The starting design was an antibody Fv, a heavy and a light variable domain, set against a type II toxin-antitoxin system MqsA family antitoxin from Pseudomonadota.

Target sequence: MKCPVCGAADLVHDTRDVPYAYKGETILIKHVTGEFCSSCSESVLDLAESDRVMKEMREFSKRVGAPRQL

Starting design: VH: QVQLVQSGAEVKKPGASVKVSCKASGYTYSYREVSWVRQAPGQGLEWMGWISAFLDDTSYNQKLQGRVTMTTDTSTSTAYMELRSLRSDDTAVYYCARSSETIYYGFTYWGQGTLVTVSS VL: DIVMTQSPDSLAVSLGERATINCKSSQSVVSSYSGIILLTWYQQKPGQPPKLLIYWASRRYSGVPDRFSGSGSGTDFTLTISSLQAEDVAVYYCQSERGSSLTFGQGTKLEIK

Nothing was measured in a lab: the structures were predicted, and each effect was judged by a model's score for the interface. Numbering runs sequentially along each chain, with binder residues marked heavy or light.

Let's look at how it sat. The heavy chain's CDR-H3 loop lay across the target strands around P19 and E42, while CDR-H2 leaned on target Y22 and the helix carrying M54 and M57. The light chain's CDR-L1 and CDR-L3 surrounded the target's turn from K23 to T26.

## Mutant 1: light L38R and S101A

Light L38, in CDR-L1, packed against target G24, E25 and T26, while light S101, in CDR-L3, had no steady contact. The mutant ranked worse than the start. Arginine touched only target G24, alanine made no steady contact, and light R98 lost its salt bridge to target E25. A long, charged side chain may have fitted this turn poorly.

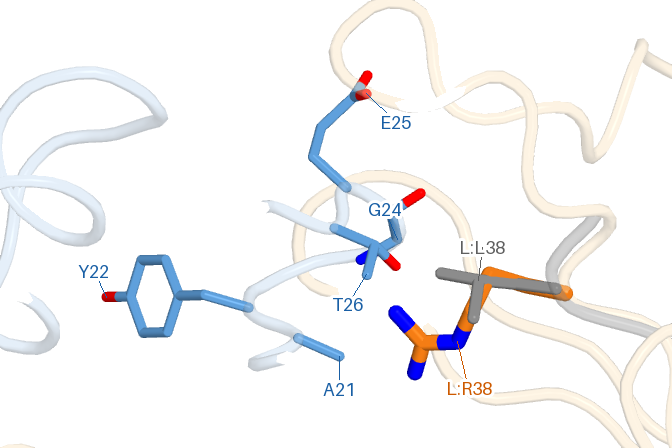
Light L38R near target G24, E25 and T26, with the old side chain gray, the new one orange and target residues blue. Here and below, any dashes link polar atoms that lie close in one sampled model; some don't hold up in repeat predictions, and the text doesn't count them.

## Mutant 2: heavy E101R and Y104F

In CDR-H3, heavy E101 hydrogen-bonded through its backbone to target E42, and heavy Y104 rested on target A21. Swapping both was predicted to boost binding, so this became the running best. Arginine kept the backbone bond and added packing on target S43, while phenylalanine settled against target P19, Y20 and M57. Removing a negative charge near an acidic residue could have helped, as could a greasier ring on a hydrophobic patch.

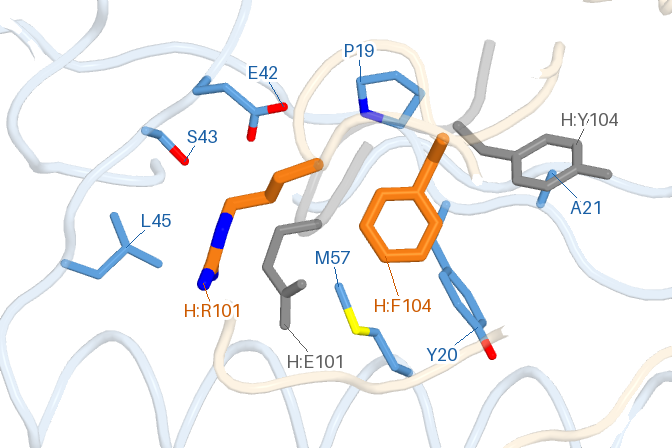
Heavy E101R and Y104F with target P19, Y20, E42, S43 and M57.

## Mutant 3: light S31N and S34Q

Now to CDR-L1, where light S31 hydrogen-bonded to target E25, and both serines bonded to the backbone of target T26. This mutant was far inferior by the score. Neither amide held a steady contact, and light S32 and Y33 also let go of target E25. The loop probably needed small hydroxyl groups to sit so close to the strand.

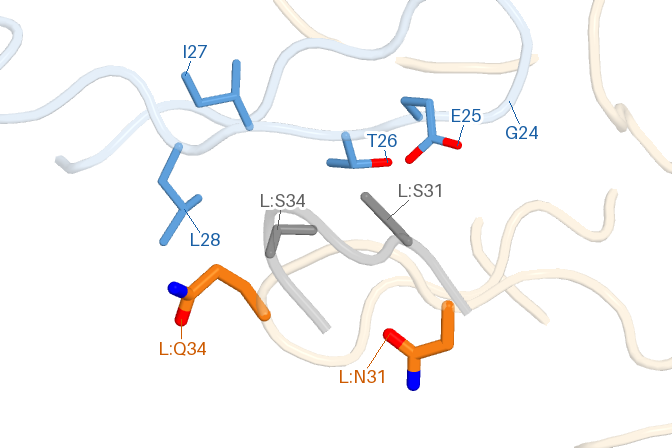
Light S31N and S34Q beside target E25 and T26.

## Mutant 4: light S31Q and E97N

Light S31 held target E25 and T26, and light E97, in CDR-L3, lay against target K23 and G24. The pair ranked far worse than the running best. No reliable pose emerged, so there were no new contacts to interpret, though both swaps had altered residues facing the same turn.

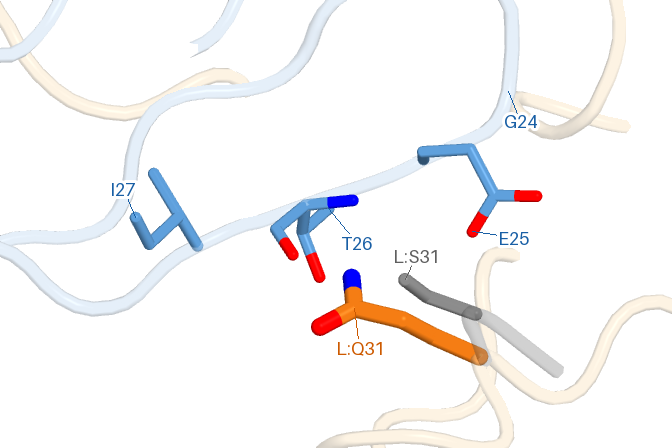
Light S31Q, laid onto the earlier design's pose, near target E25 and T26.

## Mutant 5: heavy T102S and light S34H

Heavy T102, in CDR-H3, packed on target S41 and bonded to its backbone, as light S34 did with target T26. The mutant was predicted to bind more weakly. Serine merely grazed target V18 and P19, histidine moved along to target I27 and L28, and light S31 and R98 lost their bonds to target E25. Both loops seemed to have slipped.

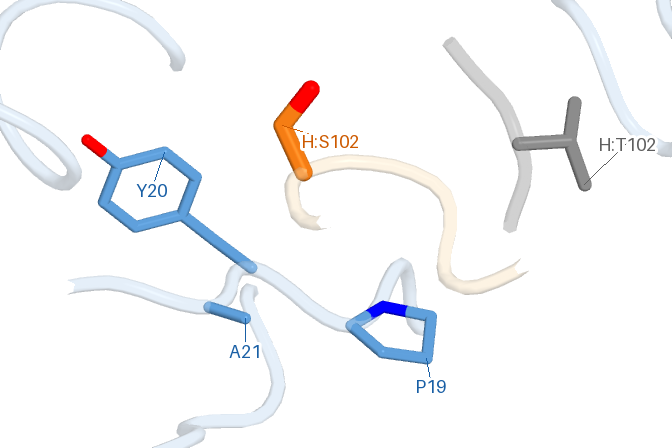
Heavy T102S, with the old binder laid onto the new pose, near target P19, Y20 and A21.

## Mutant 6: heavy F104Y and Y105I

Heavy F104 sat on target P19, Y20 and M57, while its neighbor, heavy Y105, only brushed target A21. These swaps were predicted to be harmful. The restored tyrosine made a backbone bond to target P19 but packed only on A21, and isoleucine hardly reached target S41. Lost aromatic packing was a plausible cause.

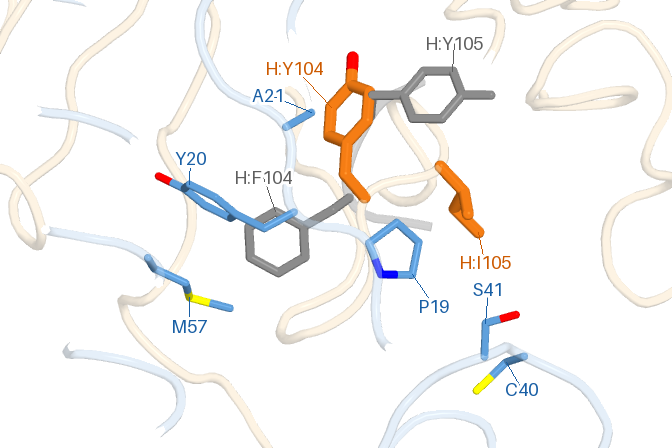
Heavy F104Y and Y105I among target P19, Y20, A21, S41 and M57.

## Mutant 7: heavy Y29D and Y31F

Over in CDR-H1, heavy Y29 hydrogen-bonded to target E42, and heavy Y31 leaned on target M54 and M57. The swaps were predicted to be harmless, with no gain, so the running best stayed. Aspartate had no steady partner, and phenylalanine kept only target M57. Apparently the lost contacts had carried little weight.

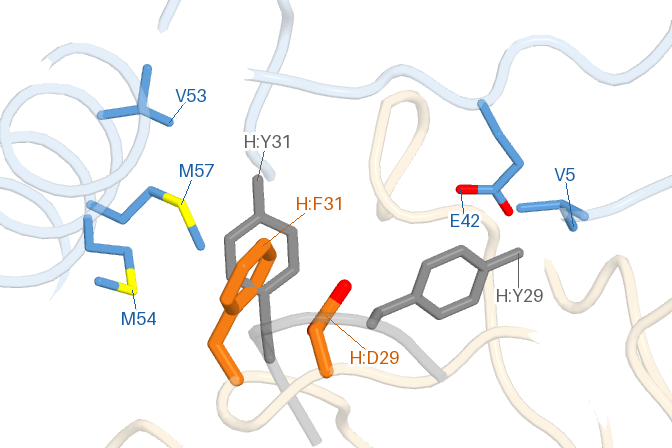
Heavy Y29D and Y31F near target E42, M54 and M57.

## Mutant 8: heavy L55D and light L38S

Here two leucines changed: heavy L55, in CDR-H2, had packed on target Y22 and S61, and light L38 on target G24 and E25. The result was inferior by the score. Aspartate made no steady contact, and serine traded packing for a hydrogen bond to the backbone of target G24. That bond probably could not repay the lost hydrophobic cover.

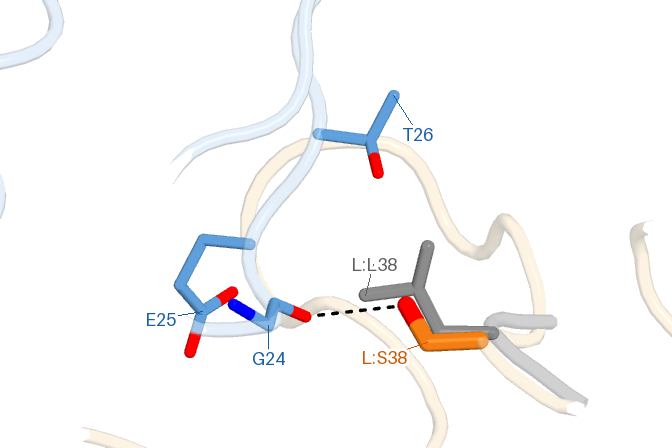
Light L38S beside target G24, E25 and T26.

## Mutant 9: heavy F54Y and light R98A

Heavy F54, in CDR-H2, lay on the helix at target M54, M57 and R58, and light R98, in CDR-L3, formed a salt bridge with target E25. Together the swaps were predicted to diminish binding greatly. Tyrosine added hydrogen bonds to the helix but left target M57. Alanine scarcely touched target G24, and light S31, L38 and E97 lost packing around the turn. Either a shifted ring or a loosened light chain could have been responsible.

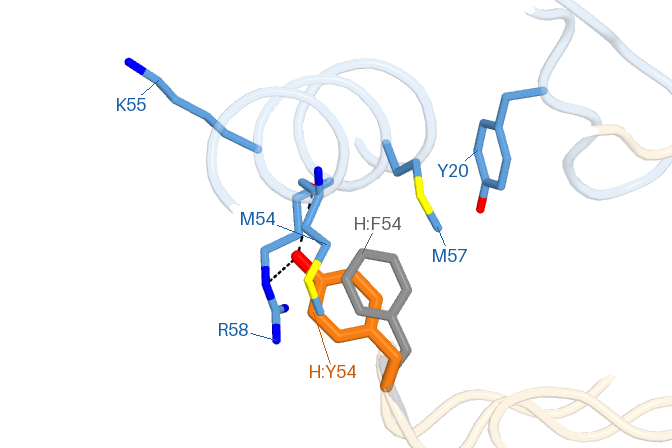
Heavy F54Y against target M54, M57 and R58.

## Mutant 10: heavy T102Y and I103E

Back in CDR-H3, heavy T102 and I103 both rested on target S41, with the threonine also bonding to its backbone. This mutant was superior by the score and took over as the running best. Tyrosine reached target L45 and hydrogen-bonded to S50, while glutamate lay along target V18, P19 and F36. Heavy S100 and light Y61 picked up target S41. The gain likely came from this wider footprint, with the glutamate packing through its carbon stem and forming no salt bridge.

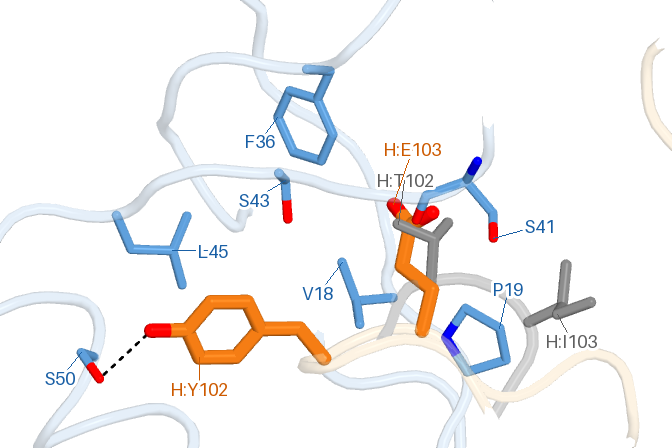
Heavy T102Y and I103E, with the old binder laid onto the new pose, near target V18, P19, F36, L45 and S50.

## Mutant 11: heavy E103I and F104Y

Heavy E103 now covered target V18, P19 and F36, and heavy F104 packed on target Y20 and A21, with a backbone bond to P19. Returning both to their starting residues ranked worse. Isoleucine missed target F36, tyrosine missed target Y20, and heavy Y102 lost packing on target S50. The loop appeared to lie less snugly.

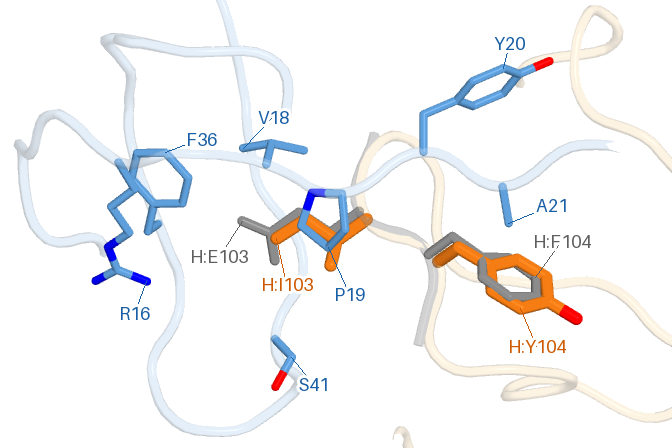
Heavy E103I and F104Y with target V18, P19, Y20, A21 and F36.

## Mutant 12: heavy Y102T and light R98Y

Heavy Y102 spanned target L45 and S50, and light R98 paired with target E25. Weaker binding was predicted for this mutant. Threonine only skimmed target V18 and P19, and the new tyrosine did little more at target K23 and G24. Threonine was presumably too short to reach the helix, although the salt bridge had gone too.

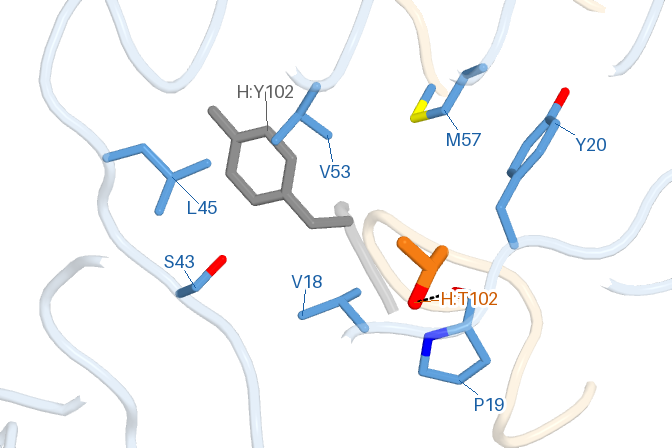
Heavy Y102T near target V18, P19, S43 and L45.

## Mutant 13: light S32H and R98Q

Both residues held target E25, light S32 through its backbone and light R98 through its charge. The mutant ranked about level with the running best, which stayed in place. Histidine kept the backbone bond and added packing on that glutamate, while glutamine barely met target K23 and G24. So the salt bridge looked dispensable, unless histidine had made up for it.

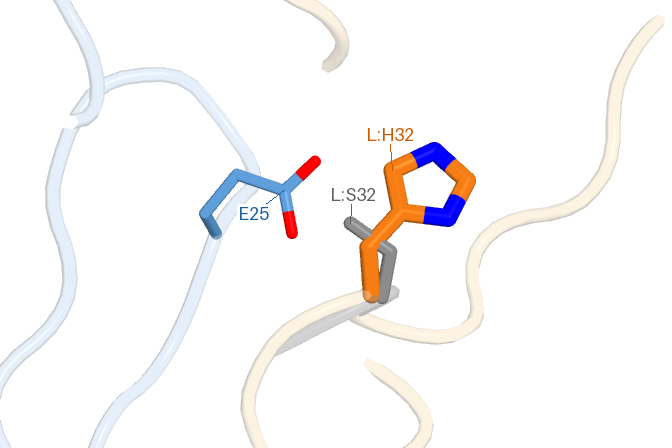
Light S32H beside target E25.

## Mutant 14: heavy F104Y and light R98Y

Heavy F104 lay along target P19, Y20 and A21, and light R98 again started from its salt bridge to target E25. The predicted effect was neutral, and neither swap was kept. This time heavy Y104 preserved the phenylalanine's contacts, while light Y98 just brushed target G24. The ring's seating thus seemed to matter more than its hydroxyl. And since light R98Y was tolerated here, heavy Y102T became the likelier cause of the drop in mutant 12.

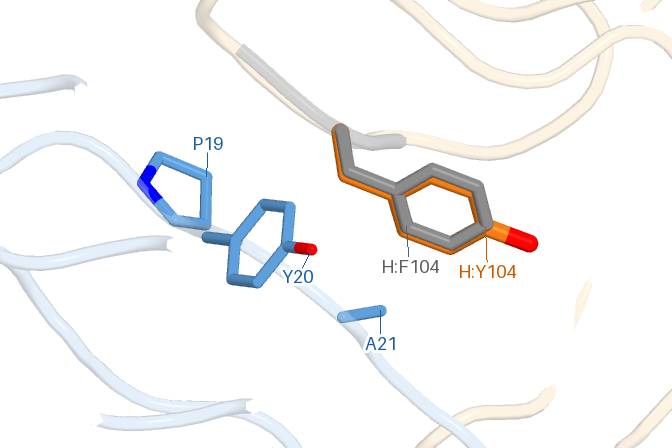
Heavy F104Y against target P19, Y20 and A21.

## Mutant 15: heavy Y105H and light S31D

Heavy Y105 packed on target P19 and S41, and light S31 hydrogen-bonded to target E25 and T26. The mutant was predicted to bind far more weakly. Histidine lost steady contact, and heavy S100, Y102 and E103 shed packing too. Aspartate still touched target T26 but put a negative charge next to E25. Repulsion there and a loosened CDR-H3 may both have contributed.

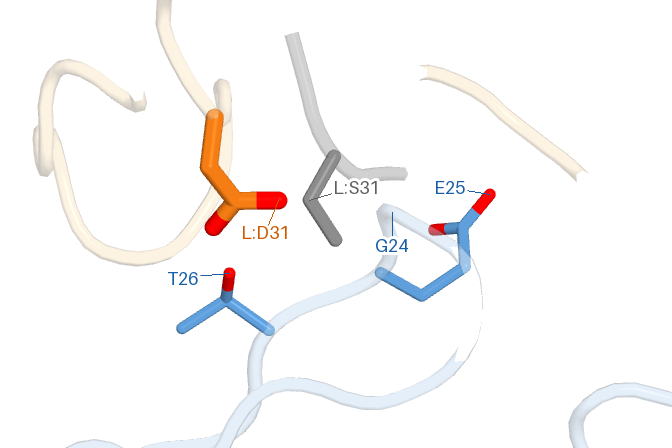
Light S31D near target G24, E25 and T26.

## Mutant 16: heavy F104L and light Y33D

Heavy F104 held target P19, Y20 and A21, while light Y33, in CDR-L1, stretched from target E25 to F60, R63 and V64 on the helix. The swaps were predicted to be very harmful. Leucine kept only target A21, and aspartate lost the helix while sitting close to target E25. The likely cost was the loss of broad aromatic surfaces, compounded by like charges meeting.

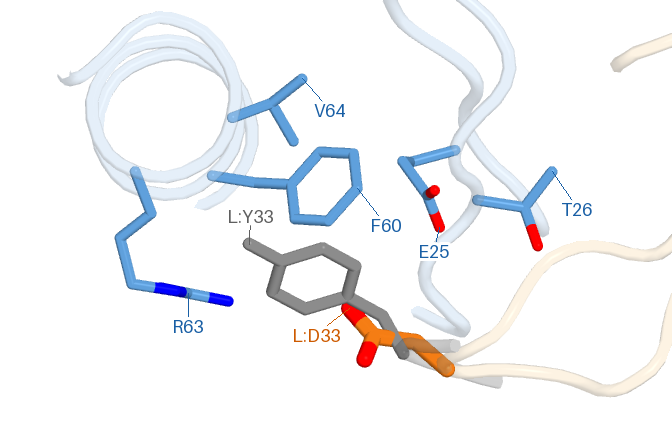
Light Y33D with target E25, F60, R63 and V64.

## Mutant 17: heavy E103I and Y105I

Heavy E103 touched target V18, P19 and F36, and heavy Y105 touched target P19 and S41. With isoleucine at both, the design was inferior by the score. Heavy I103 kept the glutamate's partners and added target S41, but heavy I105 hardly reached its own. That hinted at the missing ring, though contacts gained elsewhere left the explanation incomplete.

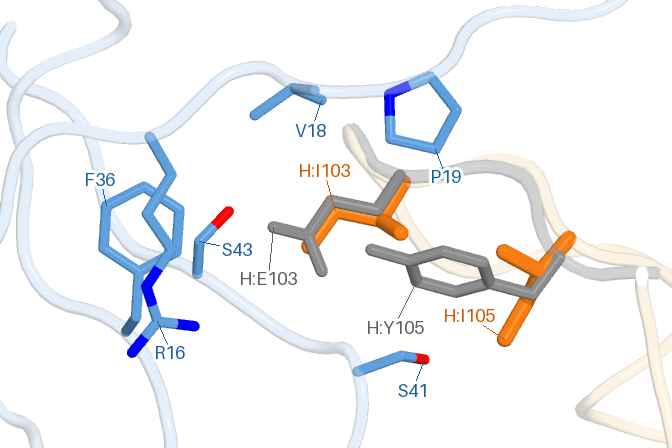
Heavy E103I and Y105I among target V18, P19, F36 and S41.

## Mutant 18: heavy R101Q and Y102T

Heavy R101 bonded through its backbone to target E42, and heavy Y102 engaged target L45 and S50. This pair ranked worse. Glutamine kept the backbone bond, but threonine offered only a hydrogen bond to target S43, and heavy E103 lost target V18 and F36. Again, the tyrosine's reach seemed to support the surrounding loop.

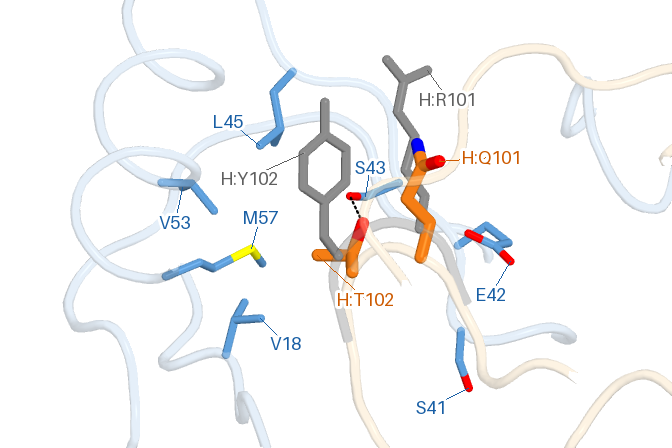
Heavy R101Q and Y102T near target E42, S43 and L45.

## What this target wanted

The overall best was mutant 10, which ranked far better than the start. It carried heavy E101R, T102Y, I103E and Y104F, all in CDR-H3.

Final design: VH: QVQLVQSGAEVKKPGASVKVSCKASGYTYSYREVSWVRQAPGQGLEWMGWISAFLDDTSYNQKLQGRVTMTTDTSTSTAYMELRSLRSDDTAVYYCARSSRYEFYGFTYWGQGTLVTVSS VL: DIVMTQSPDSLAVSLGERATINCKSSQSVVSSYSGIILLTWYQQKPGQPPKLLIYWASRRYSGVPDRFSGSGSGTDFTLTISSLQAEDVAVYYCQSERGSSLTFGQGTKLEIK

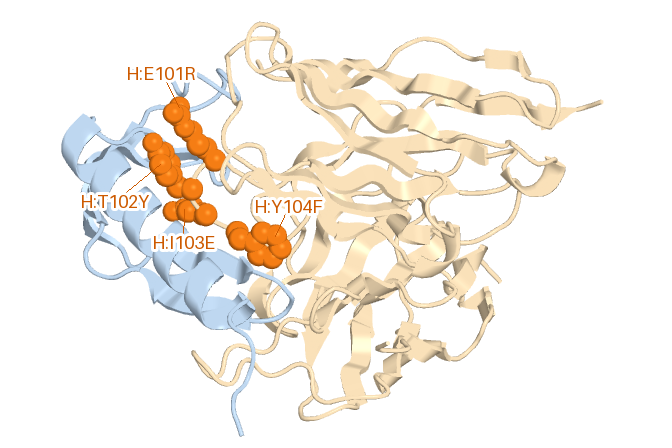
The whole final complex, with the target pale blue, the binder pale orange and side chains that differ from the start as orange spheres.

So what should you take away? Swaps came in pairs, so any single position's role remained an inference. In CDR-H3, the predictions favored tyrosine at heavy 102 reaching target L45 and S50, an aromatic ring at heavy 104 over target Y20 and A21, and tyrosine at heavy 105 against target P19 and S41. Arginine at heavy 101 and glutamate at heavy 103 belonged to the best combination, though neither made a salt bridge. Near the helix, the predictions favored keeping heavy F54 and L55 hydrophobic.

On the light chain, they favored small serines at 31 and 34 bonding to the target's E25 and T26 stretch, tyrosine at 33 bridging to the helix, and leucine at 38 over target G24. Light 32 and 98 and heavy 29 and 31 looked more forgiving. The things to avoid, by these predictions, were aspartates beside target E25, larger replacements for light S31 and S34, and smaller side chains where rings had covered the target.